# Fitting an Antibody to the Lysine-Rich Face of a Ferredoxin Domain

A lysine held between aspartate and tyrosine side chains of an antibody was the most distinctive residue of this site. It projected from a lysine-rich helical stretch of the target, a 2Fe-2S ferredoxin-type domain-containing protein from Bacillales.

Target sequence: MGLVQNQNKLEIQPIKGKLLLDAALQQGQDLKFKCRKGTCGVCTVKIEEGASHLHPPNDKEKKKLKMALNQGYRLACQSMIQ

Starting antibody Fv: VH: QVQLQESGPGLVKPSETLSLTCTVSGGSVSDGSADWGWIRQPPGKGLEWIGSIYLRESTDYNPSLKSRVTISVDTSKNQFSLKMNSMTAADTAVYYCARIDLYEISGPRFHFVDALAYWGQGTLVTVSS VL: QSALTQPPSVSGAPGQRVAISCTGSSAVDLEINPVHWYQQLPRTAPKLLIYGNSYRPSGVPDRFSGSQSGTSASLVITGLQPEDEADYFCQSYDEDLDAPVFGTGTKVTVL

Structure prediction before any mutation:
């Protein structure tokens, strides 16, 4: 999966059943985060490739990102890999 | 050139329901890049967020008011509305409607922020018997 | 409820610099939640003055600037003018309530 966070490109192999943040950290990617609760938005990433590997946005992502979801943005601490 | 105008009663009796409408001009209430909110200000006091509606149907309310607040959109009239049940004297305030814009900012911690970009002029609602 | 705290008032003479602080709390962590500033002129609606700590919307004079450091944010007005006499509110996000929260407000008086 190809991700961008604040102009930094990240490459992640999808791991079924893991949160995107956890998969990224396990694979040594420098993905910025803070709250892990879906409230602060620091873990926001744009999905450049492999959006089909993620479950649809949850309610916390809808509340925080709103219409940015339509531009491929997700909260890595809330996005589950399927 | 987005403009917002509140309308509704200036006087409400205790225990009754407040119903306010915000008319949007110079833009669309269905604009997918914006959310719509209600804020109030008791006379001589600070600002309190009441709630907002986003993605045209999803609502978010101040937890202290959630049990008695409903925000809705009427796309055919280009309006959104506030209903607040069980009004008391403590609810006397100027009520503002607002457009909330999502801004993309550069930085390691902040990517998208919401701000109240456009405000209506406000309408005073007095709760008195 | 956790609040953003502001001084009740500040004052300055025309041409001077004034600063308004906005202090967070454990629930309103300004290191991760951006601060917006609103100007409310007498008997008018608030107007967005600064968003995302330091960004000015189009039409806001550059004598208004915002910053954030540690647990505090600041709005600075340089070259203070009589029309700057207003109430100023910061706004951020309360993570415990999962909701936006306004600061207590600061009245700026031009002497």
């Amino acid at each position: 999966m190809g991700l961008v966070q604040n102009q930094n490109k990240l490459e992640i192999q999808p791991i079924k059943g893991k949160l995107l943040l956890d998969a990224a950290l396990q694979q040594g990617q420098d993905l910025k985060f803070k709250c892990r609760k879906g409230t602060c938005g620091v873990c926001t990433v744009k999905i450049e490739e492999g959006a089909s590997h993620l479950h649809p946005p949850n309610d916390k992502e809808k509340k925080k990102l709103k219409m940015a979801l339509n531009q491929g943005y997700r909260l890595a601490c809330q996005s589950m890999i399927q | 050139q987005v403009q917002l105008q509140e309308s509704g009663p200036g006087l409400v009796k205790p225990s009754e329901t407040l119903s306010l409408t915000c008319t949007v001009s110079g833009g669309s209430v269905s604009d997918g890049s914006a959310d719509w909110g209600w804020i109030r200000q008791p006379p001589g006091k600070g600002l309190e967020w009441i709630g907002s509606i986003y993605l045209r149907e999803s609502t978010d309310y101040n937890p202290s008011l959630k049990s008695r607040v409903t925000i809705s959109v009427d796309t055919s009239k280009n309006q959104f509305s506030l209903k607040m049940n069980s009004m008391t004297a403590a609810d006397t305030a100027v009520y503002y409607c607002a457009r909330i814009d999502l801004y993309e900012i550069s930085g390691p911690r902040f990517h998208f922020v919401d701000a109240l970009a456009y405000w209506g002029q406000g309408t005073l609602v007095t709760v008195s018997s | 409820q956790s609040a953003l705290t502001q001084p009740p008032s500040v004052s300055g003479a025309p041409g001077q610099r004034v600063a308004i602080s906005c202090t967070g709390s454990s629930a309103v962590d300004l290191e991760i939640n951006p601060v917006h500033w609103y100007q409310q002129l007498p008997r008018t609606a608030p107007k967005l003055l600064i968003y995302g700590n330091s960004y000015r919307p189009s039409g806001v004079p550059d004598r208004f600037s915002g910053s954030q450091s540690g647990t505090s944010a600041s709005l600075v007005i340089t070259g203070l003018q009589p029309e700057d006499e207003a109430d100023y509110f910061c706004q951020s996000y309360d993570e415990d309530l999962d909701a936006p929260v306004f600061g207590t407000g600061t009245k700026v008086t031009v002497l």

All structures, and whether each change helped or hurt binding, were computed and never checked by experiment. Numbering runs sequentially along each chain. Antibody residues carry the prefix VH or VL, and unprefixed residues belong to the target.

In the starting model, that lysine, Lys66, formed salt bridges with VH Asp35 and VH Asp114, while Lys63 paired with VH Asp60 and VL Asp98. VH Tyr54 and VH Leu55 lay along the helix, and VL Ile32 met the loop bearing Lys34 and Cys40. Each variant was made from, and compared with, the best design so far, called the incumbent.

## 1. VH Tyr54Arg + VH Phe112Tyr

VH Tyr54Arg + VH Phe112Tyr was predicted to destabilize the complex severely. The CDR-H2 tyrosine had rested against Lys62, Lys63 and Lys66, and the CDR-H3 phenylalanine against Thr44, Leu65, Ala68 and Tyr73. The variant could not be placed reliably on the target. Repulsion between arginine and the lysines was plausible, although either substitution could have been responsible.

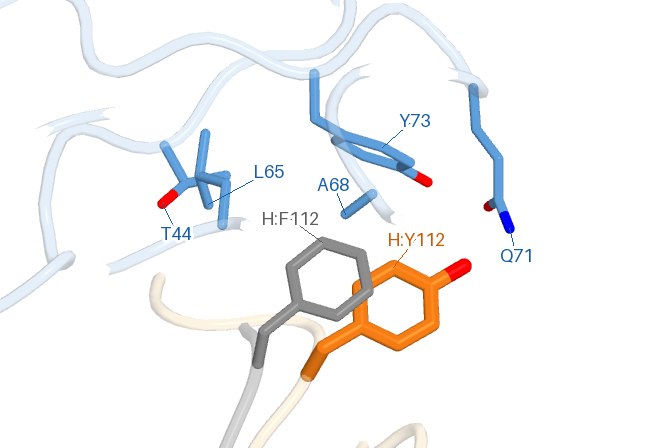
VH Phe112Tyr is overlaid on the incumbent's pose, with the old side chain gray, the new one orange, and target residues including Thr44, Leu65, Ala68 and Tyr73 blue. Only one of the repeated predictions is pictured each time, with dashes for its possible hydrogen bonds; the text goes by what most predictions agree on, which may be fewer bonds.

## 2. VH Tyr54Asn + VH Leu102Ala

Strong destabilization was predicted for VH Tyr54Asn + VH Leu102Ala. The leucine, in CDR-H3, had only grazed Lys64, Leu65 and Ala68. No dependable binding geometry emerged, but both substitutions removed nonpolar surface that may have helped cover the helix.

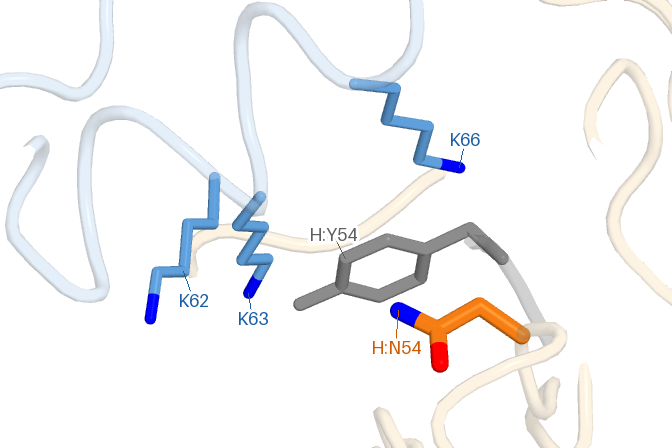
VH Tyr54Asn is shown beside target Lys62, Lys63 and Lys66.

## 3. VH Leu55Ser + VH Ser106Thr

Together, VH Leu55Ser + VH Ser106Thr greatly destabilized the modelled complex and left its arrangement uncertain. VH Leu55 had pressed against Lys62, Lys66 and Met67, whereas VH Ser106 had made no lasting contact. Loss of the leucine's hydrophobic packing was therefore the likelier cause, though it was not tested alone.

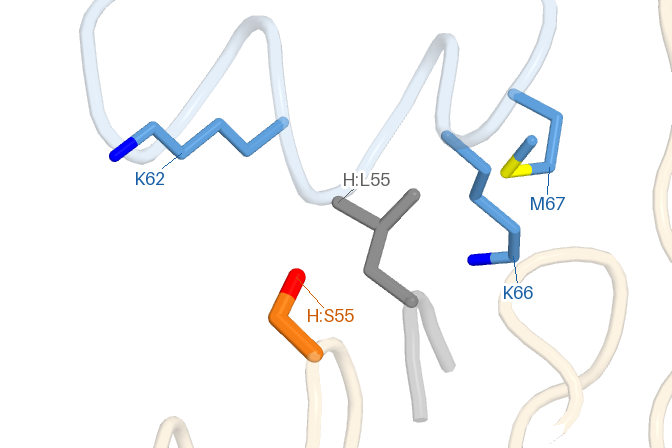
VH Leu55Ser appears with target Lys62, Lys66 and Met67.

## 4. VH Pro108Leu + VL Tyr93Glu

VH Pro108Leu + VL Tyr93Glu was predicted to destabilize the complex. The proline had lightly brushed Asn6 and Val42, and the CDR-L3 tyrosine Thr39 and Lys63. These marginal contacts did not explain the result, and the variant gave no trustworthy structure.

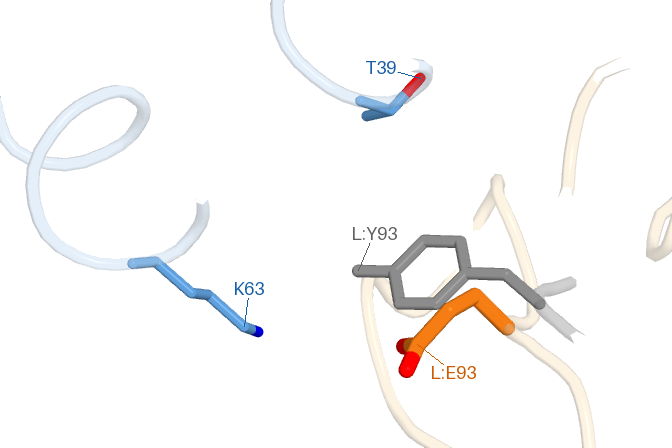
VL Tyr93Glu is shown near target Thr39 and Lys63.

## 5. VH Tyr54Ser

On its own, VH Tyr54Ser sharply destabilized the predicted complex. The ring that had spanned Lys62, Lys63 and Lys66 was gone, and the antibody had no well-defined placement. Lysine carries its charge at the end of a hydrocarbon stem, and an aromatic ring can cover several such stems at once. Serine was probably too small and polar to do so.

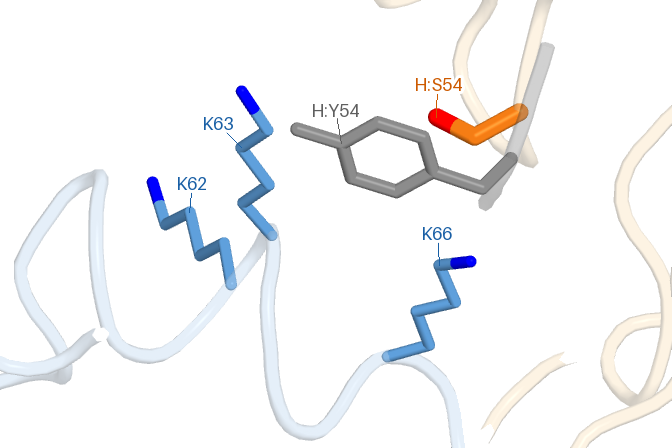
VH Tyr54Ser is drawn with target Lys62, Lys63 and Lys66.

## 6. VH Tyr54Met + VL Tyr93Glu

For VH Tyr54Met + VL Tyr93Glu, the prediction was a large destabilization, with no reliable pose. Flexible methionine may have been a poor replacement for a flat ring against the lysine stems, but the accompanying glutamate prevented a clean attribution.

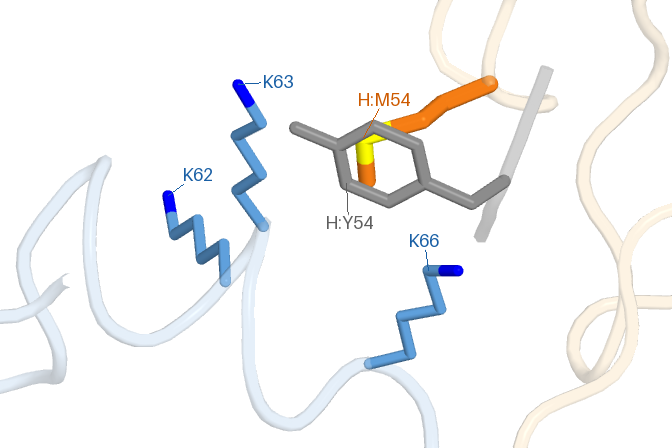
VH Tyr54Met appears beside target Lys62, Lys63 and Lys66.

## 7. VH Arg109Leu

VH Arg109Leu was predicted to stabilize the complex, and the variant became the incumbent. Where the CDR-H3 arginine had scarcely reached Val42, leucine settled against it, although VH His111 lost its packing with Thr44. Leucine probably suited the nonpolar valine better, and removing a positive charge may also have helped near so many lysines.

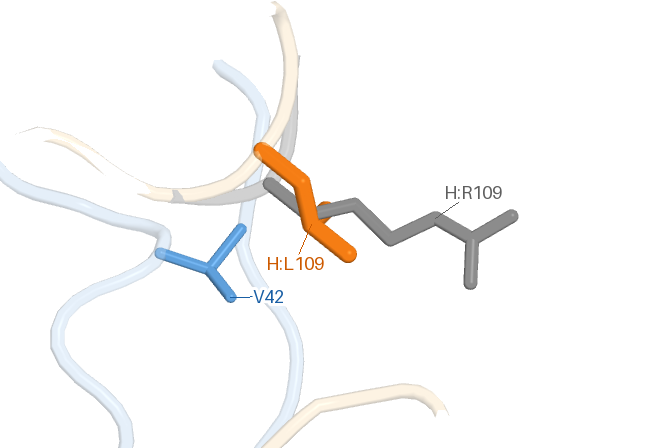
VH Arg109Leu is shown next to target Val42.

## 8. VH Gly32Leu + VH Phe112Trp

VH Gly32Leu + VH Phe112Trp destabilized the computed complex. The CDR-H1 leucine, like the glycine before it, only skimmed Met67. Tryptophan kept Ala68 and Tyr73 and reached Gln71, but gave up Thr44 and Leu65, suggesting that the larger ring sat less snugly. Gains elsewhere, including salt bridges from VL Asp29 and VL Glu95 to Lys34, did not compensate.

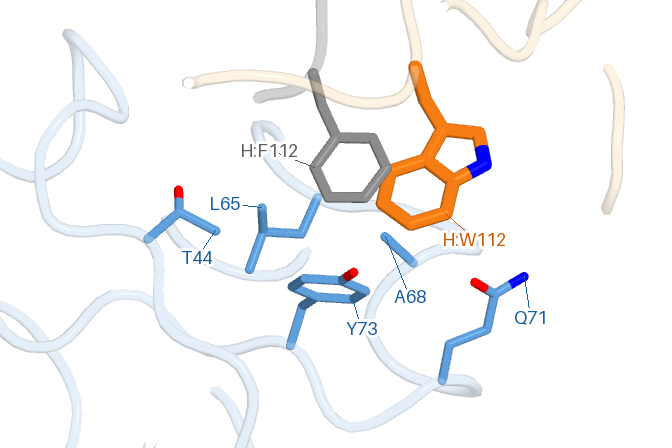
VH Phe112Trp is drawn among target Thr44, Leu65, Ala68, Gln71 and Tyr73.

## 9. VH Leu55Tyr

Destabilization was predicted for VH Leu55Tyr. Tyrosine retained the leucine's contact with Lys62 but lost Lys66 and Met67, while VH Leu102 gained packing against Lys66. A compact aliphatic side chain apparently fitted here better than a long aromatic one.

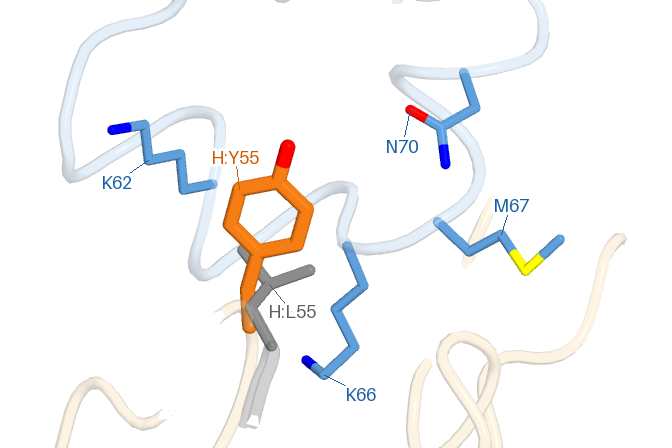
VH Leu55Tyr appears with target Lys62, Lys66, Met67 and Asn70.

## 10. VH Tyr54Phe + VH Leu102Lys

VH Tyr54Phe + VH Leu102Lys was predicted to destabilize the complex greatly. Phenylalanine met Lys66 and Met67 but left Lys62 and Lys63, and the new lysine hydrogen-bonded to the backbone of Lys64. VH Leu55 lost Lys62 and Lys66, and the salt bridge from VH Asp114 to Lys66 broke. Added positive charge may have disturbed this cluster, but its effect could not be separated from that of the missing hydroxyl.

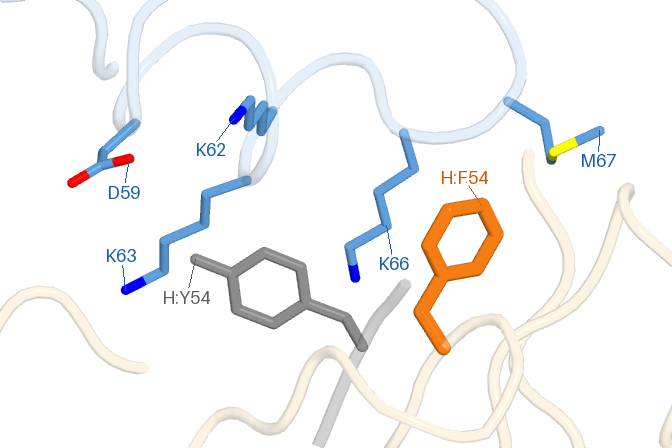
VH Tyr54Phe is shown with target Asp59, Lys62, Lys63, Lys66 and Met67.

## 11. VH Leu55Pro + VH Leu109Tyr

The modelled complex was severely destabilized by VH Leu55Pro + VH Leu109Tyr. The leucines had packed against the helix and Val42, respectively, and their replacements could not be located with confidence. Proline may have distorted CDR-H2, or tyrosine may have been too bulky beside the valine.

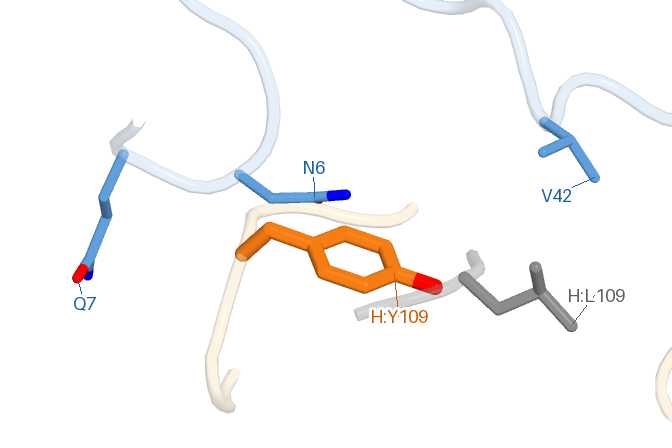
VH Leu109Tyr is overlaid on the incumbent's pose near target Asn6, Gln7 and Val42.

## 12. VL Asn33His + VL Tyr93Leu

Stabilization was predicted for VL Asn33His + VL Tyr93Leu, and both substitutions were carried forward. In CDR-L1, asparagine had only grazed Cys40, whereas histidine lay against both Thr39 and Cys40. Leucine exchanged the tyrosine's hydrogen bond to Lys63 for packing against Thr39.

Fuller coverage of this target loop was a reasonable explanation, but VH contacts shifted too. VH Leu102 gained Leu65 and Lys66, VH Phe110 gained Val42, and VH Leu55 lost Lys66 and Met67.

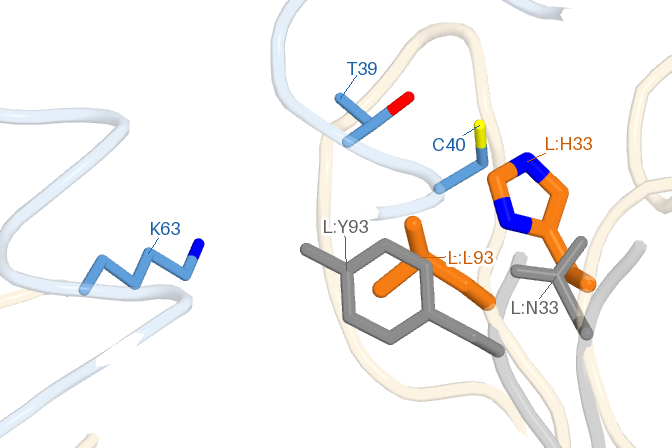
VL Asn33His + VL Tyr93Leu is drawn with target Thr39, Cys40 and Lys63.

## 13. VH Asp35Ser + VL Ile32Phe

VH Asp35Ser + VL Ile32Phe stabilized the predicted complex, giving a new incumbent. Serine gave up the aspartate's salt bridge and hardly touched Lys66, while phenylalanine rested on Lys34 as isoleucine had. VH Tyr54 and VH Leu55 regained Lys66, and VH Leu55 also recovered Met67, as VH Leu102 and VH Ser33 lost their packing on the helix.

The ring may have covered the Lys34 stem better, or serine may have made room around Lys66. Either way, the lost salt bridge was dispensable in this combination.

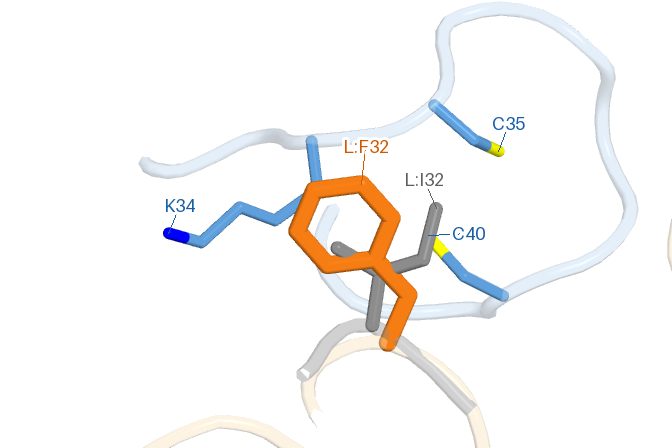
VL Ile32Phe appears beside target Lys34, Cys35 and Cys40.

## 14. VH Asp114Glu

VH Asp114Glu was predicted to destabilize the complex strongly. Glutamate preserved the CDR-H3 salt bridge to Lys66 and even added packing there. However, VH Leu55 parted from Lys62, VH Leu109 from Lys34, and VH Phe110 from Val42. The extra methylene probably displaced the surrounding loops, so conserving charge did not conserve fit.

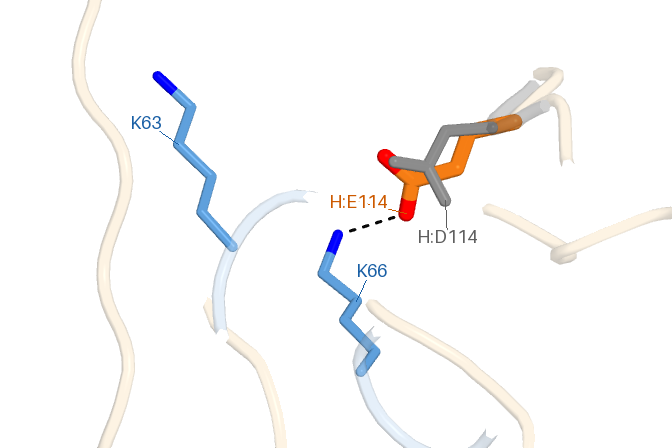
VH Asp114Glu is shown with target Lys63 and Lys66.

## 15. VH Asp60Thr + VH Asp114Ala

A large predicted destabilization followed VH Asp60Thr + VH Asp114Ala. The aspartates had formed salt bridges with Lys63 and Lys66, respectively, and the variant had no convincing binding mode. Neutral replacements presumably left too little countercharge for these lysines, although the share of each was unknown.

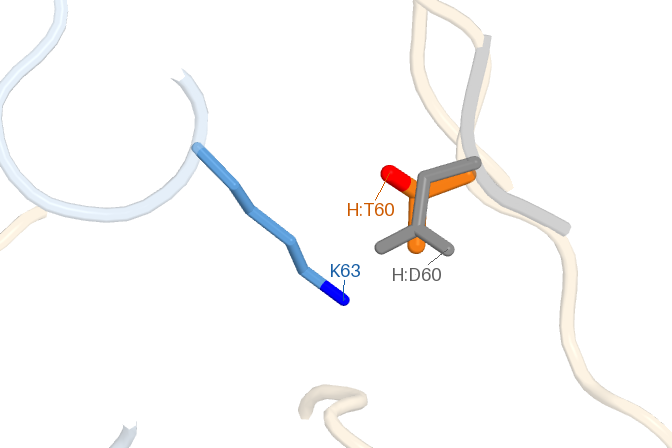
VH Asp60Thr is overlaid on the incumbent's pose beside target Lys63.

## 16. VH Gly32Leu + VL His33Tyr

VH Gly32Leu + VL His33Tyr was predicted to stabilize the complex, and the variant replaced the incumbent. Leucine packed against Met67, which glycine had merely brushed, and tyrosine kept the histidine's contacts with Thr39 and Cys40. VH Leu109 lost Lys34, and VH Phe110 lost Val42.

Either larger side chain could have helped by burying more surface. The same leucine had hardly reached Met67 in variant 8, suggesting that its packing depended on the rest of the interface.

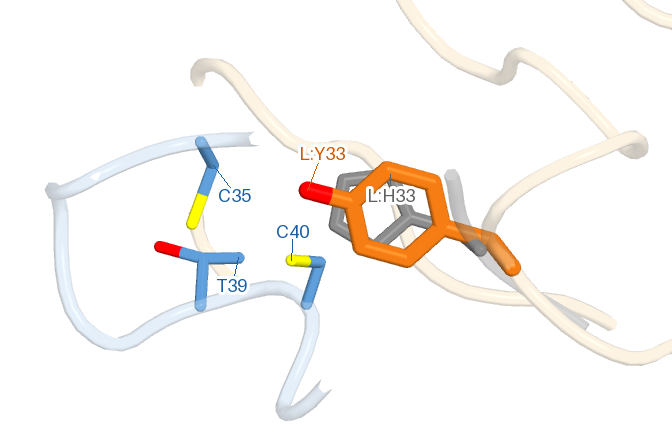
VL His33Tyr is drawn with target Cys35, Thr39 and Cys40.

## 17. VH Tyr54Ala + VH Pro108Ser

VH Tyr54Ala + VH Pro108Ser greatly destabilized the computed complex. Alanine made no persistent target contact, while serine, like proline, only skimmed Asn6. VH Leu55 lost Lys66 and Met67, and VL Tyr33 lost Thr39, despite new packing by VH Leu102 and VH Leu109. In light of variant 5, the missing ring was the likelier cause.

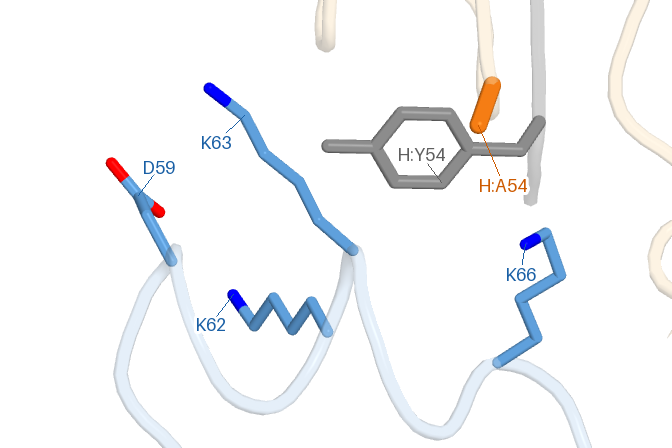
VH Tyr54Ala appears with target Asp59, Lys62, Lys63 and Lys66.

## 18. VH Tyr54Gln

VH Tyr54Gln was predicted to destabilize the complex. Glutamine replaced packing across the lysines with a hydrogen bond to the Lys62 backbone. VH Leu55 lost Lys66 and Met67, and VL Glu95 lost Thr39, but VH Glu57 gained a salt bridge to Lys62 and VH Ser33 met Met67. The new interactions may explain why the penalty was milder than that of serine in an earlier incumbent.

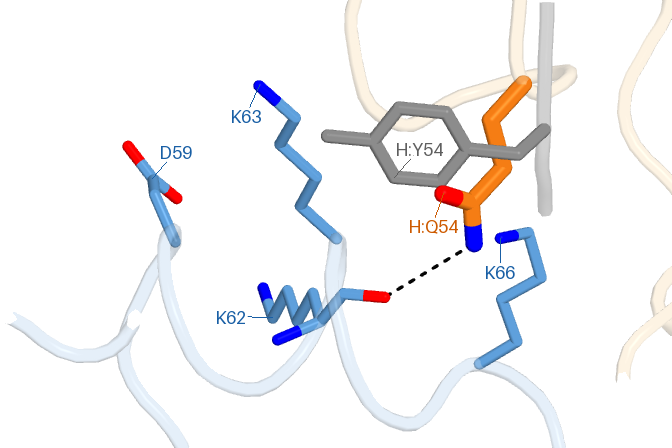
VH Tyr54Gln is shown beside target Asp59, Lys62, Lys63 and Lys66.

## The final design

Variant 16 was the best overall, with a complex predicted to be far more stable than the starting one. It carried VH Gly32Leu + VH Asp35Ser + VH Arg109Leu + VL Ile32Phe + VL Asn33Tyr + VL Tyr93Leu.

Final sequence: VH: QVQLQESGPGLVKPSETLSLTCTVSGGSVSDLSASWGWIRQPPGKGLEWIGSIYLRESTDYNPSLKSRVTISVDTSKNQFSLKMNSMTAADTAVYYCARIDLYEISGPLFHFVDALAYWGQGTLVTVSS VL: QSALTQPPSVSGAPGQRVAISCTGSSAVDLEFYPVHWYQQLPRTAPKLLIYGNSYRPSGVPDRFSGSQSGTSASLVITGLQPEDEADYFCQSLDEDLDAPVFGTGTKVTVL

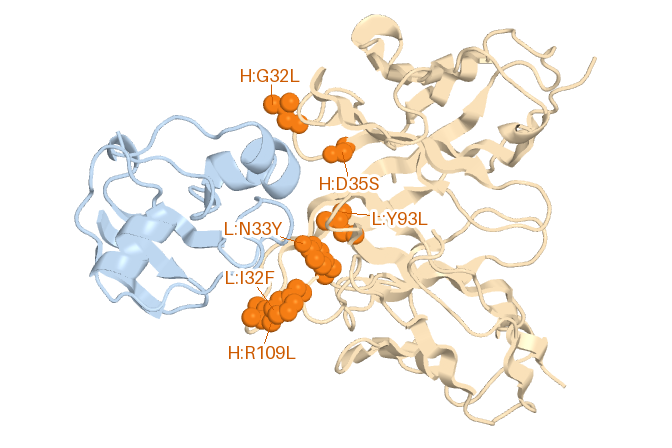
The whole final complex is shown with the target pale blue, the antibody pale orange, and side chains that differ from the start as orange spheres.

## What this target wants from a binder

The predictions favored treating the helical lysines as both hydrocarbon surfaces and charges. Their stems were best covered by tyrosine at VH 54 and leucine at VH 55. Their charges were met by VH Asp60 at Lys63, VL Asp98 at Lys60 and Lys63, and the short side chain of VH Asp114 at Lys66. Nearby, VH Phe112 fitted among Thr44, Leu65, Ala68 and Tyr73.

Around this core, the models favored nonpolar or aromatic side chains: leucine at VH 109, leucine at VH 32 against Met67, phenylalanine at VL 32 against Lys34, and tyrosine at VL 33 with leucine at VL 93 over the Thr39 loop. Of these gains, only that at VH 109 was isolated.

The predictions argued against removing the ring at VH 54, putting tyrosine at VH 55, or lengthening the acid at VH 114. Less directly, paired substitutions warned against shrinking VH 55, enlarging VH 112, neutralizing VH 60 and VH 114 together, or adding positive charge beside the lysine-rich helix.